Shaping a minibinder against ZnuA

The target was ZnuA, a high-affinity zinc uptake system protein from Enterobacteriaceae: MPQSRARLDANLKDFEANLATTDKQVANELAPVKGKGYFVFHDAYGYYEKHYGLTPLGHFTVNPEIQPGAQRLHQIRTQLVEQKATCVFAEPQFRPAVVESVARGTTVRMGTLDPLGTNIQLSKESYPAFLTQLATQYASCPERR

The starting design was a 76-residue minibinder: SNSSLIELLLILIMNFVKVLLYEPYSKKIKEHWAESIELNSGISKEEFLKEVEEAKEKKLSEEEIEERFKKILESQ

This is the structural model for those sequences.
Amino acid sequence: MPQSRARLDANLKDFEANLATTDKQVANELAPVKGKGYFVFHDAYGYYEKHYGLTPLGHFTVNPEIQPGAQRLHQIRTQLVEQKATCVFAEPQFRPAVVESVARGTTVRMGTLDPLGTNIQLSKESYPAFLTQLATQYASCPERR
Amino acid sequence: SNSSLIELLLILIMNFVKVLLYEPYSKKIKEHWAESIELNSGISKEEFLKEVEEAKEKKLSEEEIEERFKKILESQ
């Protein structure tokens, strides 16, 4: 089945080229974010962050079904101030109130990261779109001086 | 290159594995991501879900899980 194999090989090569292009674009978009201090709502992004050279200061919770308690929120607020964080990130699947409350009263800005890519339709383009959306979300958090 | 592709695919896989291991998500959500993995990596959704369930049952470390998926991708 040489015609079927030639089409399969071409499709794989196209996917690989698209993914490589997306990877470079994402790395470029994230370059200004590197070195900026931030917290994520839960630790869902570690492999993405490692690959693109991002290092979070921490996370609000391990299990997003469990809201962090008052002492944990105080600890996070203290770290935001002491480490001069620029951003905290909520997630669209959960009410942002806890993240908002931590950011309120500091100079830290609130952004949103979607670890599920809930608005991305299933396709062979889903992963390039997911990488790109996260990059935009990371970069959209306003800069602080 | 093949090594660059494998590393990018591992990011996808481990991102969703990490969420699935630590999140009480429904069967529908698990199958949605398993289908995304299959469409983008070629790992069948059945194999992906099997590996996730084994990782939970055996309490594998993230490093052990990553190595397992890396071997699967390299065998393709």

The binder's first helix lay along a largely hydrophobic surface formed by target F15, L19, Y47, Y48, Y127 and F130. The loop after it reached target H42, P64 and E65, and the second helix covered the target loop bearing L116 and L122. All structures and binding outcomes described here were computed, with no affinity measurements behind them. Each step edited the template, meaning the best design up to that point, and all edits were in the binder.

Step 1 made N40Q in helix 2, where the asparagine touched target F15 and Y127 and hydrogen-bonded to the backbone of S123 and Y127. Predicted binding was about the same, and the template stayed. Glutamine kept the bond to target S123, lost the other and reached K124, apparently an even trade.

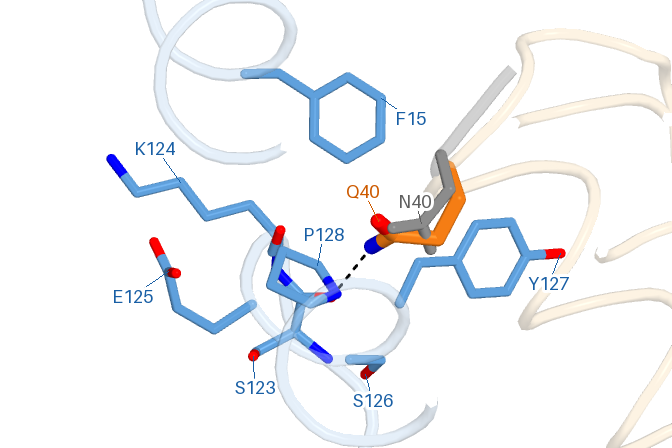
N40Q beside target F15, S123 and Y127, with the old side chain gray, the new one orange and target residues blue. Only one of the repeated predictions is pictured each time, with dashes for its possible hydrogen bonds; the discussion ignores those that don't recur across predictions.

Step 2 combined L20F and E23A. In helix 1, L20 had no lasting contact with ZnuA, while the loop residue E23 hydrogen-bonded to target H42 and touched P64. The pair was level by the score and was not kept. F20 found no regular partner, and A23 retained only target P64.

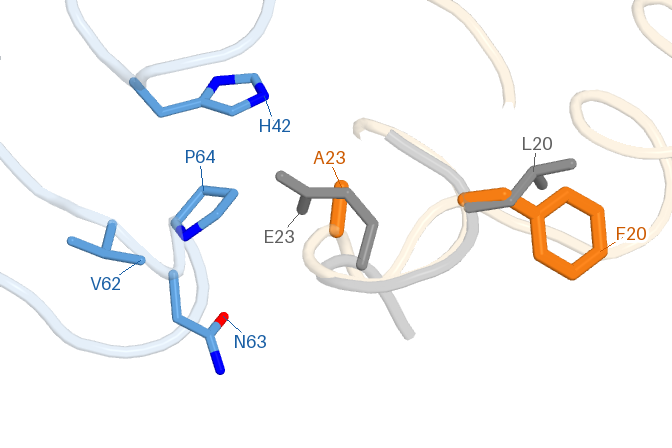
E23A and L20F, with target H42 and P64.

Step 3 applied E23A alone to the same glutamate beside target H42 and P64. Again, predicted binding hardly moved. This time alanine made no consistent contact, suggesting that the glutamate's hydrogen bond was worth little, as is common where water competes for polar groups.

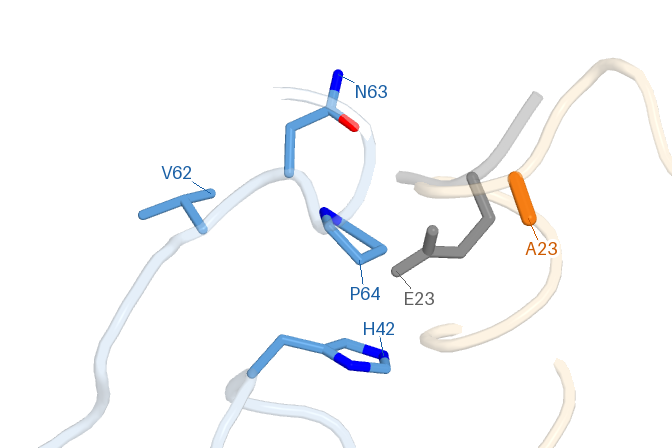
E23A near target H42, V62, N63 and P64.

Step 4 introduced N15I in helix 1, where the asparagine rested against target F130. The variant was predicted to bind far better and became the template. Isoleucine touched target Y48, P115 and F130, while binder L12, K18 and V19 gained contacts with target F130, A44 and P115, respectively. Burying an amide without hydrogen-bond partners is costly, so a hydrocarbon side chain probably suited this nonpolar pocket much better.

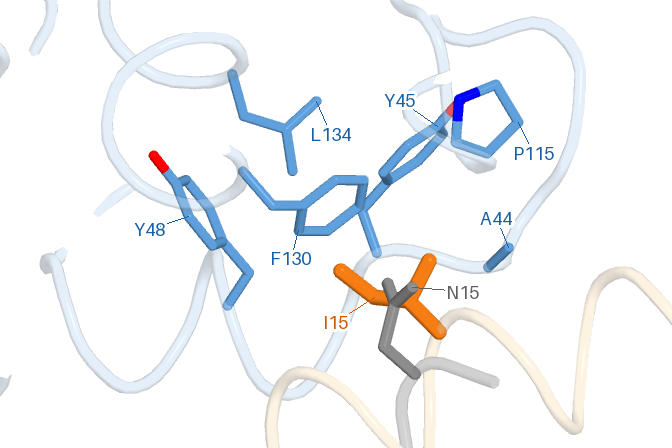
N15I among target Y48, P115 and F130.

Step 5 paired I13Y in helix 1 with E66I in helix 4. I13 had no regular target partner, whereas E66 lay against target Y47 and hydrogen-bonded to it. The result was inferior by the score. Y13 added no lasting contact, and I66 touched the tyrosine without the bond. That loss may have mattered, although the two edits were not separated.

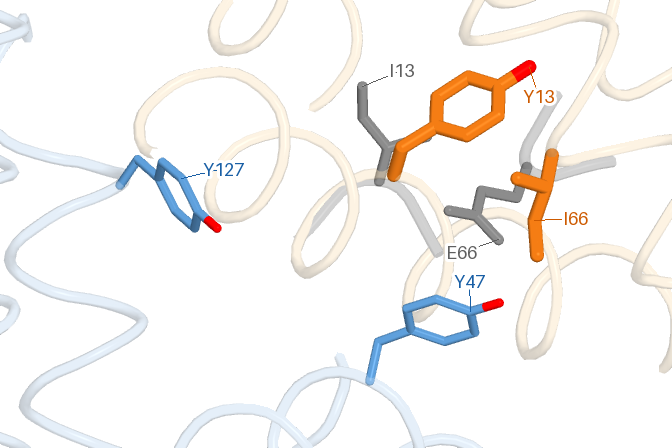
E66I and I13Y, with target Y47 and Y127.

In step 6, H32F changed a helix 2 residue resting on target L122, and E62V changed a helix 4 residue resting on target Y47. Predicted binding was far worse. F32 still met the leucine, but V62 only grazed the tyrosine, and binder L5, Y22 and Y25 lost contacts with target F15, V62 and F94. Such scattered losses suggested a shift in how the binder sat, which either edit could have caused.

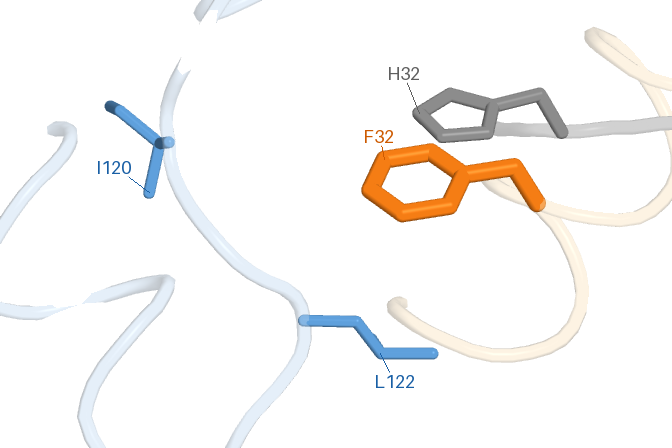
H32F beside target I120 and L122.

Step 7 made L8H and I29L. L8 in helix 1 sat among target L19, D23 and H51, and I29 in helix 2 brushed target L116. This design was predicted to bind worse. Yet H8 kept those neighbors and hydrogen-bonded to target D23 and, through the backbone, Y127, while L29 settled against target L116. The contacts did not readily explain the decline, though stripping water from histidine may have carried a cost.

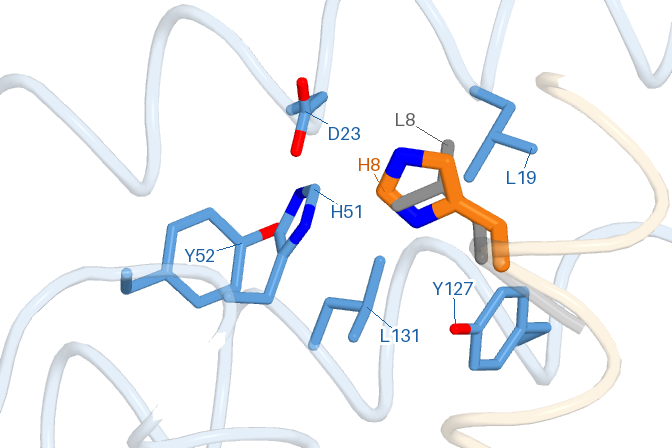
L8H among target L19, D23, H51 and Y127.

Step 8 tried S36M in helix 2, where serine scarcely reached target L122. The variant was comparable by the score, so the template stood. Methionine lay against target L122 and S126, but binder Y25 lost target F94, and the changes may have offset each other.

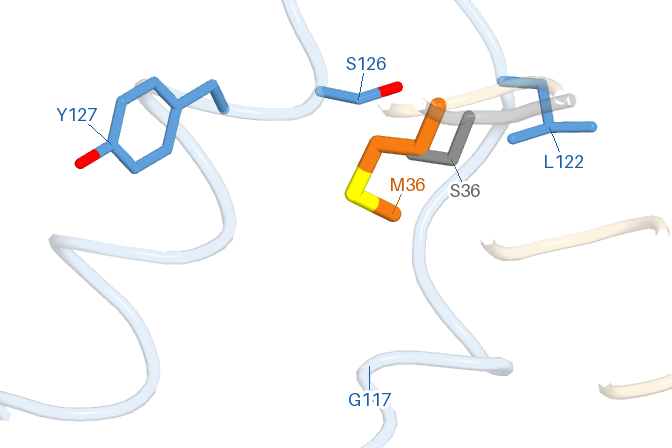
S36M near target L122 and S126.

Step 9 made L8A, at the leucine lodged among target L19, D23 and H51. By the score, it was far inferior. Alanine kept only L19 of the three, along with a backbone hydrogen bond to target Y127. As a single edit, it pointed to the leucine's bulk as a major support of the interface.

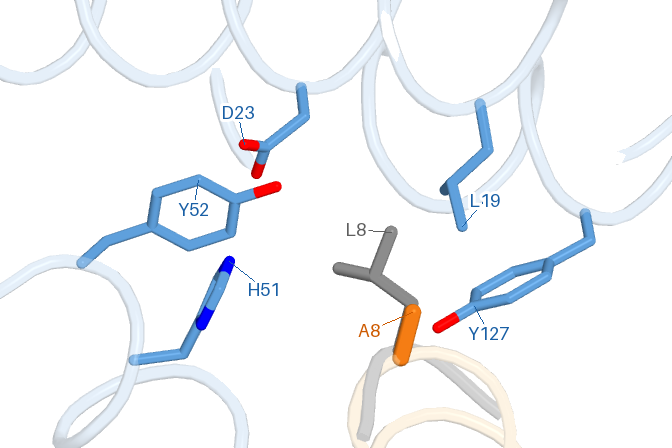
L8A with target L19, D23 and H51.

Step 10 joined M14L to N40A. M14 in helix 1 leaned on target Y47, and N40 touched target Y127 and bonded to its backbone. The pair was predicted to bind worse. Both new residues kept their tyrosine neighbors, but alanine could not supply the hydrogen bond, and binder E62 lost target Y47. Either site might have been responsible.

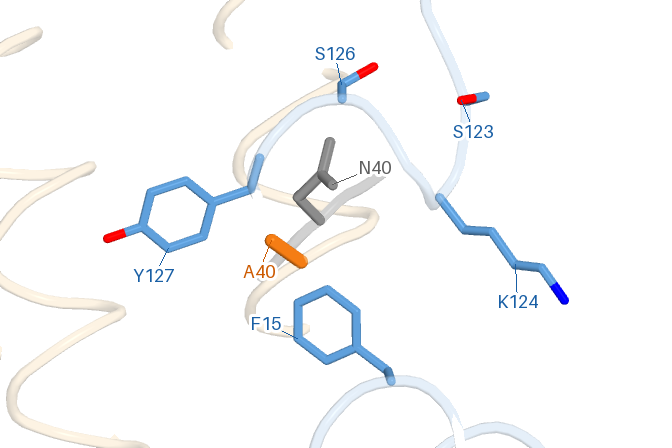
N40A beside target F15, S123 and Y127.

Step 11 made F16W in helix 1 and P24N in the following loop, at residues touching target F130 and E65, respectively. The variant proved inferior by the score. W16 met target L116 instead of F130, N24 formed a backbone hydrogen bond with target E65, and binder Y22 and Y25 each lost a contact. A poorly fitting larger ring and a loop loosened by losing proline were both plausible causes.

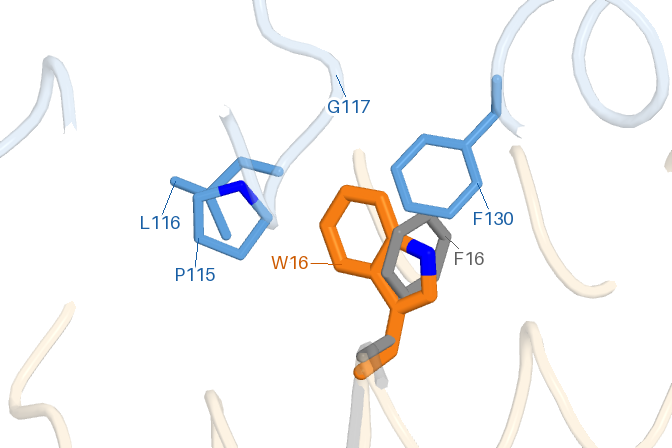
F16W near target L116 and F130.

Step 12 placed E35W and N40D in helix 2, where E35 lay on target L122 and N40 bonded to the backbone of target Y127. Binding was predicted to be worse. Tryptophan only skimmed the leucine, and aspartate touched target F15 and Y127 without the bond. Charged aspartate lacks asparagine's hydrogen-bond donor, which may account for part of the decline.

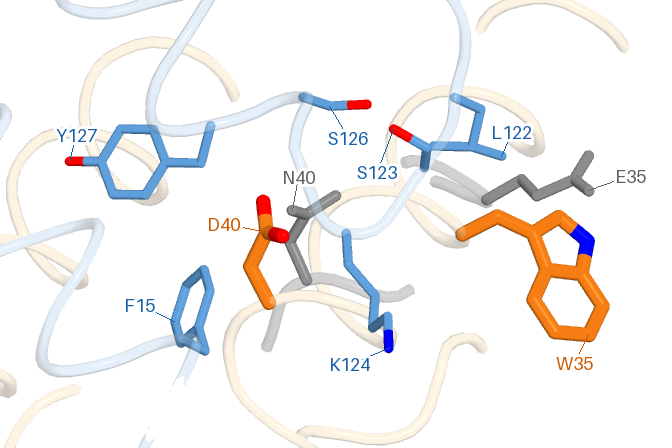
N40D and E35W, with target F15, L122 and Y127.

Step 13 paired N40D, at that same link to target Y127, with V19A in helix 1, where valine touched target P115 and L116. This too was inferior by the score. A19 kept only target L116, and D40 touched only target F15. All three variants lacking an amide at position 40 had fallen behind, suggesting that it mattered, though each carried a second edit.

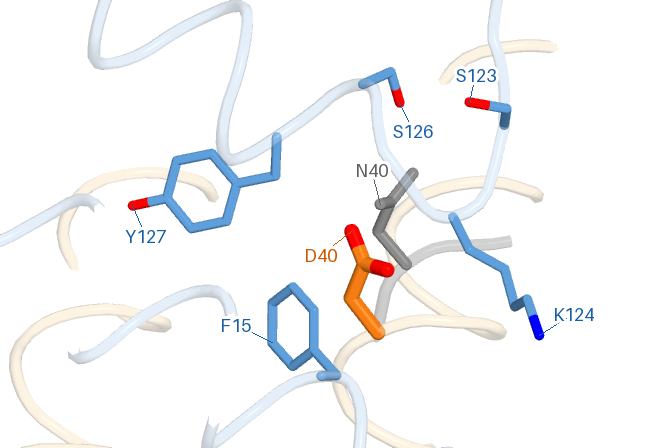
N40D near target F15, S123 and Y127.

Step 14 made F16L and K18R in helix 1. F16 rested on target F130, while K18 touched target A44 and bonded to the backbone of D43. The design was predicted to bind worse. Arginine reproduced the lysine's contacts, but leucine lost target F130 and only grazed P115 and L116. The missing aromatic contact was a likely, though unisolated, explanation.

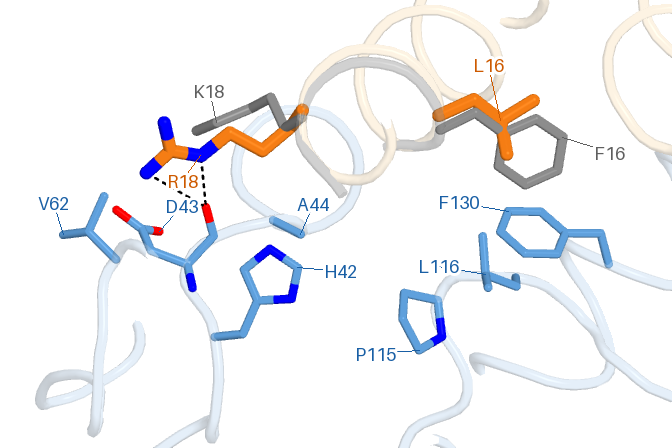
K18R and F16L, with target D43, A44 and F130.

Step 15 introduced W33A and S41A in helix 2. W33 lay against target L116 and G117, and S41 had no persistent target contact. Far superior by the score, this variant became the template, with I15 carried along. Neither alanine held a target contact, but binder I29 now pressed on target L116 and binder H32 bonded to that residue's backbone, while binder Y25 lost target F94 and L116. Removing the bulky ring may have let the helix settle, and alanine also favors helices, so neither edit could take sole credit.

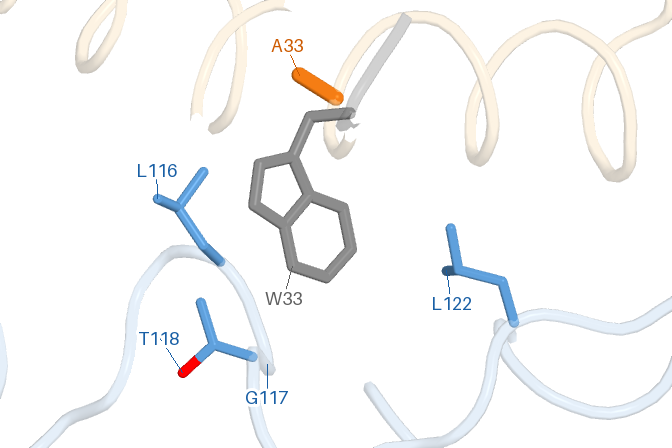
W33A beside target L116 and G117.

Step 16 combined I15E with E66L. I15 sat against target P115 and F130, and E66 hydrogen-bonded to target Y47. The prediction was for worse binding. E15 touched target Y45 and F130 but lost P115, and L66 met target Y47 without a bond. A charge in the nonpolar pocket was probably unfavorable, although the lost bond could also have contributed.

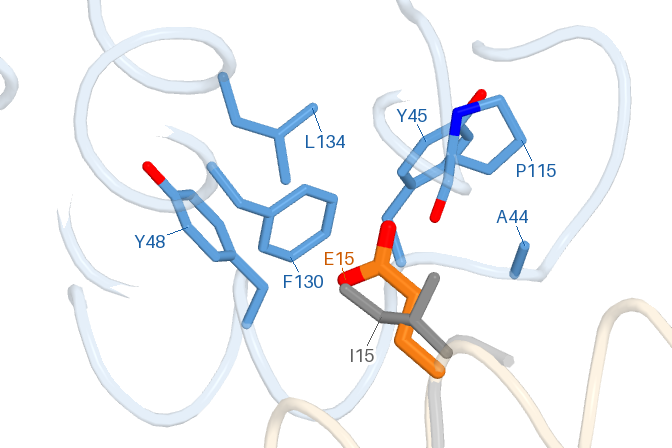
I15E among target Y45, P115 and F130.

Step 17 made I29Q and S36M in helix 2, where I29 rested on target L116 and S36 brushed target L122. The pair was predicted to bind better and became the template. M36 lay against target L122 and S126, while Q29 lightly touched target Q93, L116 and T118. Binder H32 lost its bond to target L116, but the binder loop gained contacts with target E65 and F94. Since S36M alone had been neutral on an earlier template, the gain may have come from I29Q, the combination or the altered helix.

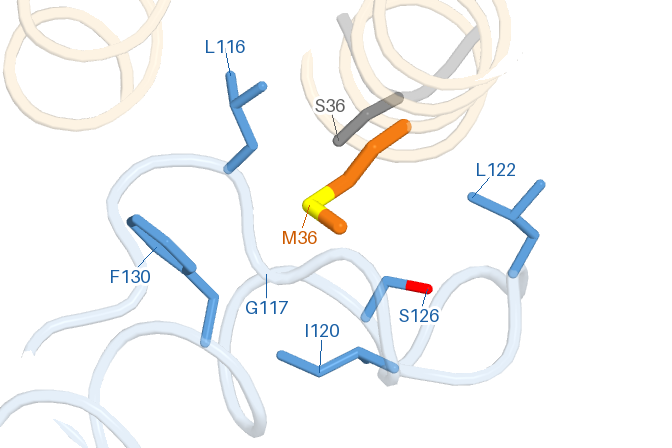
S36M with target L116, L122 and S126.

Step 18 tried M14V and Y22I. M14 touched target Y47, and Y22 in the loop spanned target N63, P64 and E65. The variant was inferior by the score and was set aside. V14 still met the tyrosine, but I22 no longer reached target E65, and binder E23 lost its backbone bond there. The shorter, branched side chains may have covered either surface less well.

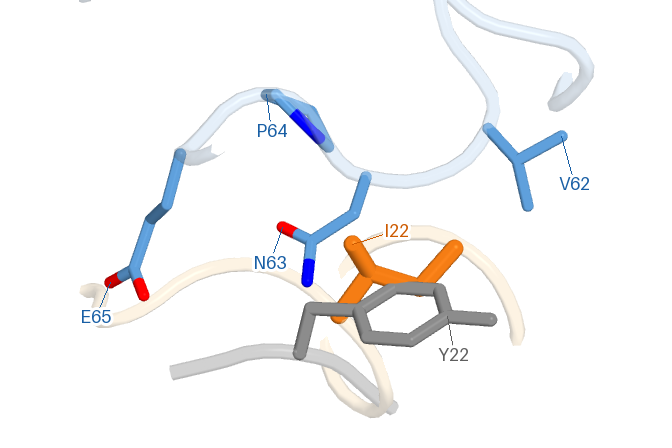
Y22I beside target N63, P64 and E65.

The best design overall came from step 17. It carried N15I, I29Q, W33A, S36M and S41A, had a confidently modelled interface, and was predicted to bind far better than the start: SNSSLIELLLILIMIFVKVLLYEPYSKKQKEHAAEMIELNAGISKEEFLKEVEEAKEKKLSEEEIEERFKKILESQ

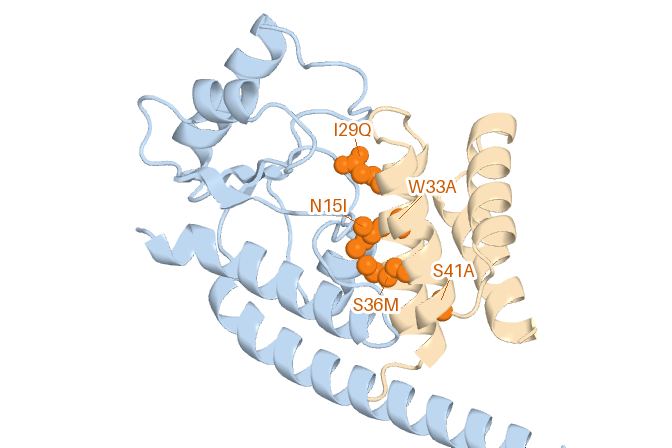
The final complex, with ZnuA pale blue, the binder pale orange and side chains that differ from the start as orange spheres.

Against ZnuA, the predictions favored a hydrophobic face on helix 1. The clearest evidence supported leucine at binder position 8, against target L19, D23 and H51, and isoleucine at 15, against target P115 and F130. Paired edits gave more tentative support to F16 and V19 on that face, P24 and Y22 in the loop, and M14, E62 and E66 around target Y47. Along helix 2, they favored an amide at 40 to bond with the target backbone, alanines at 33 and 41 together, and Q29 with M36. The side chain at 23 appeared dispensable. The predictions argued most clearly against trimming position 8 to alanine or leaving position 15 polar, and less directly against losing the hydrogen bonds at 40 and 66 or keeping a bulky tryptophan at 33.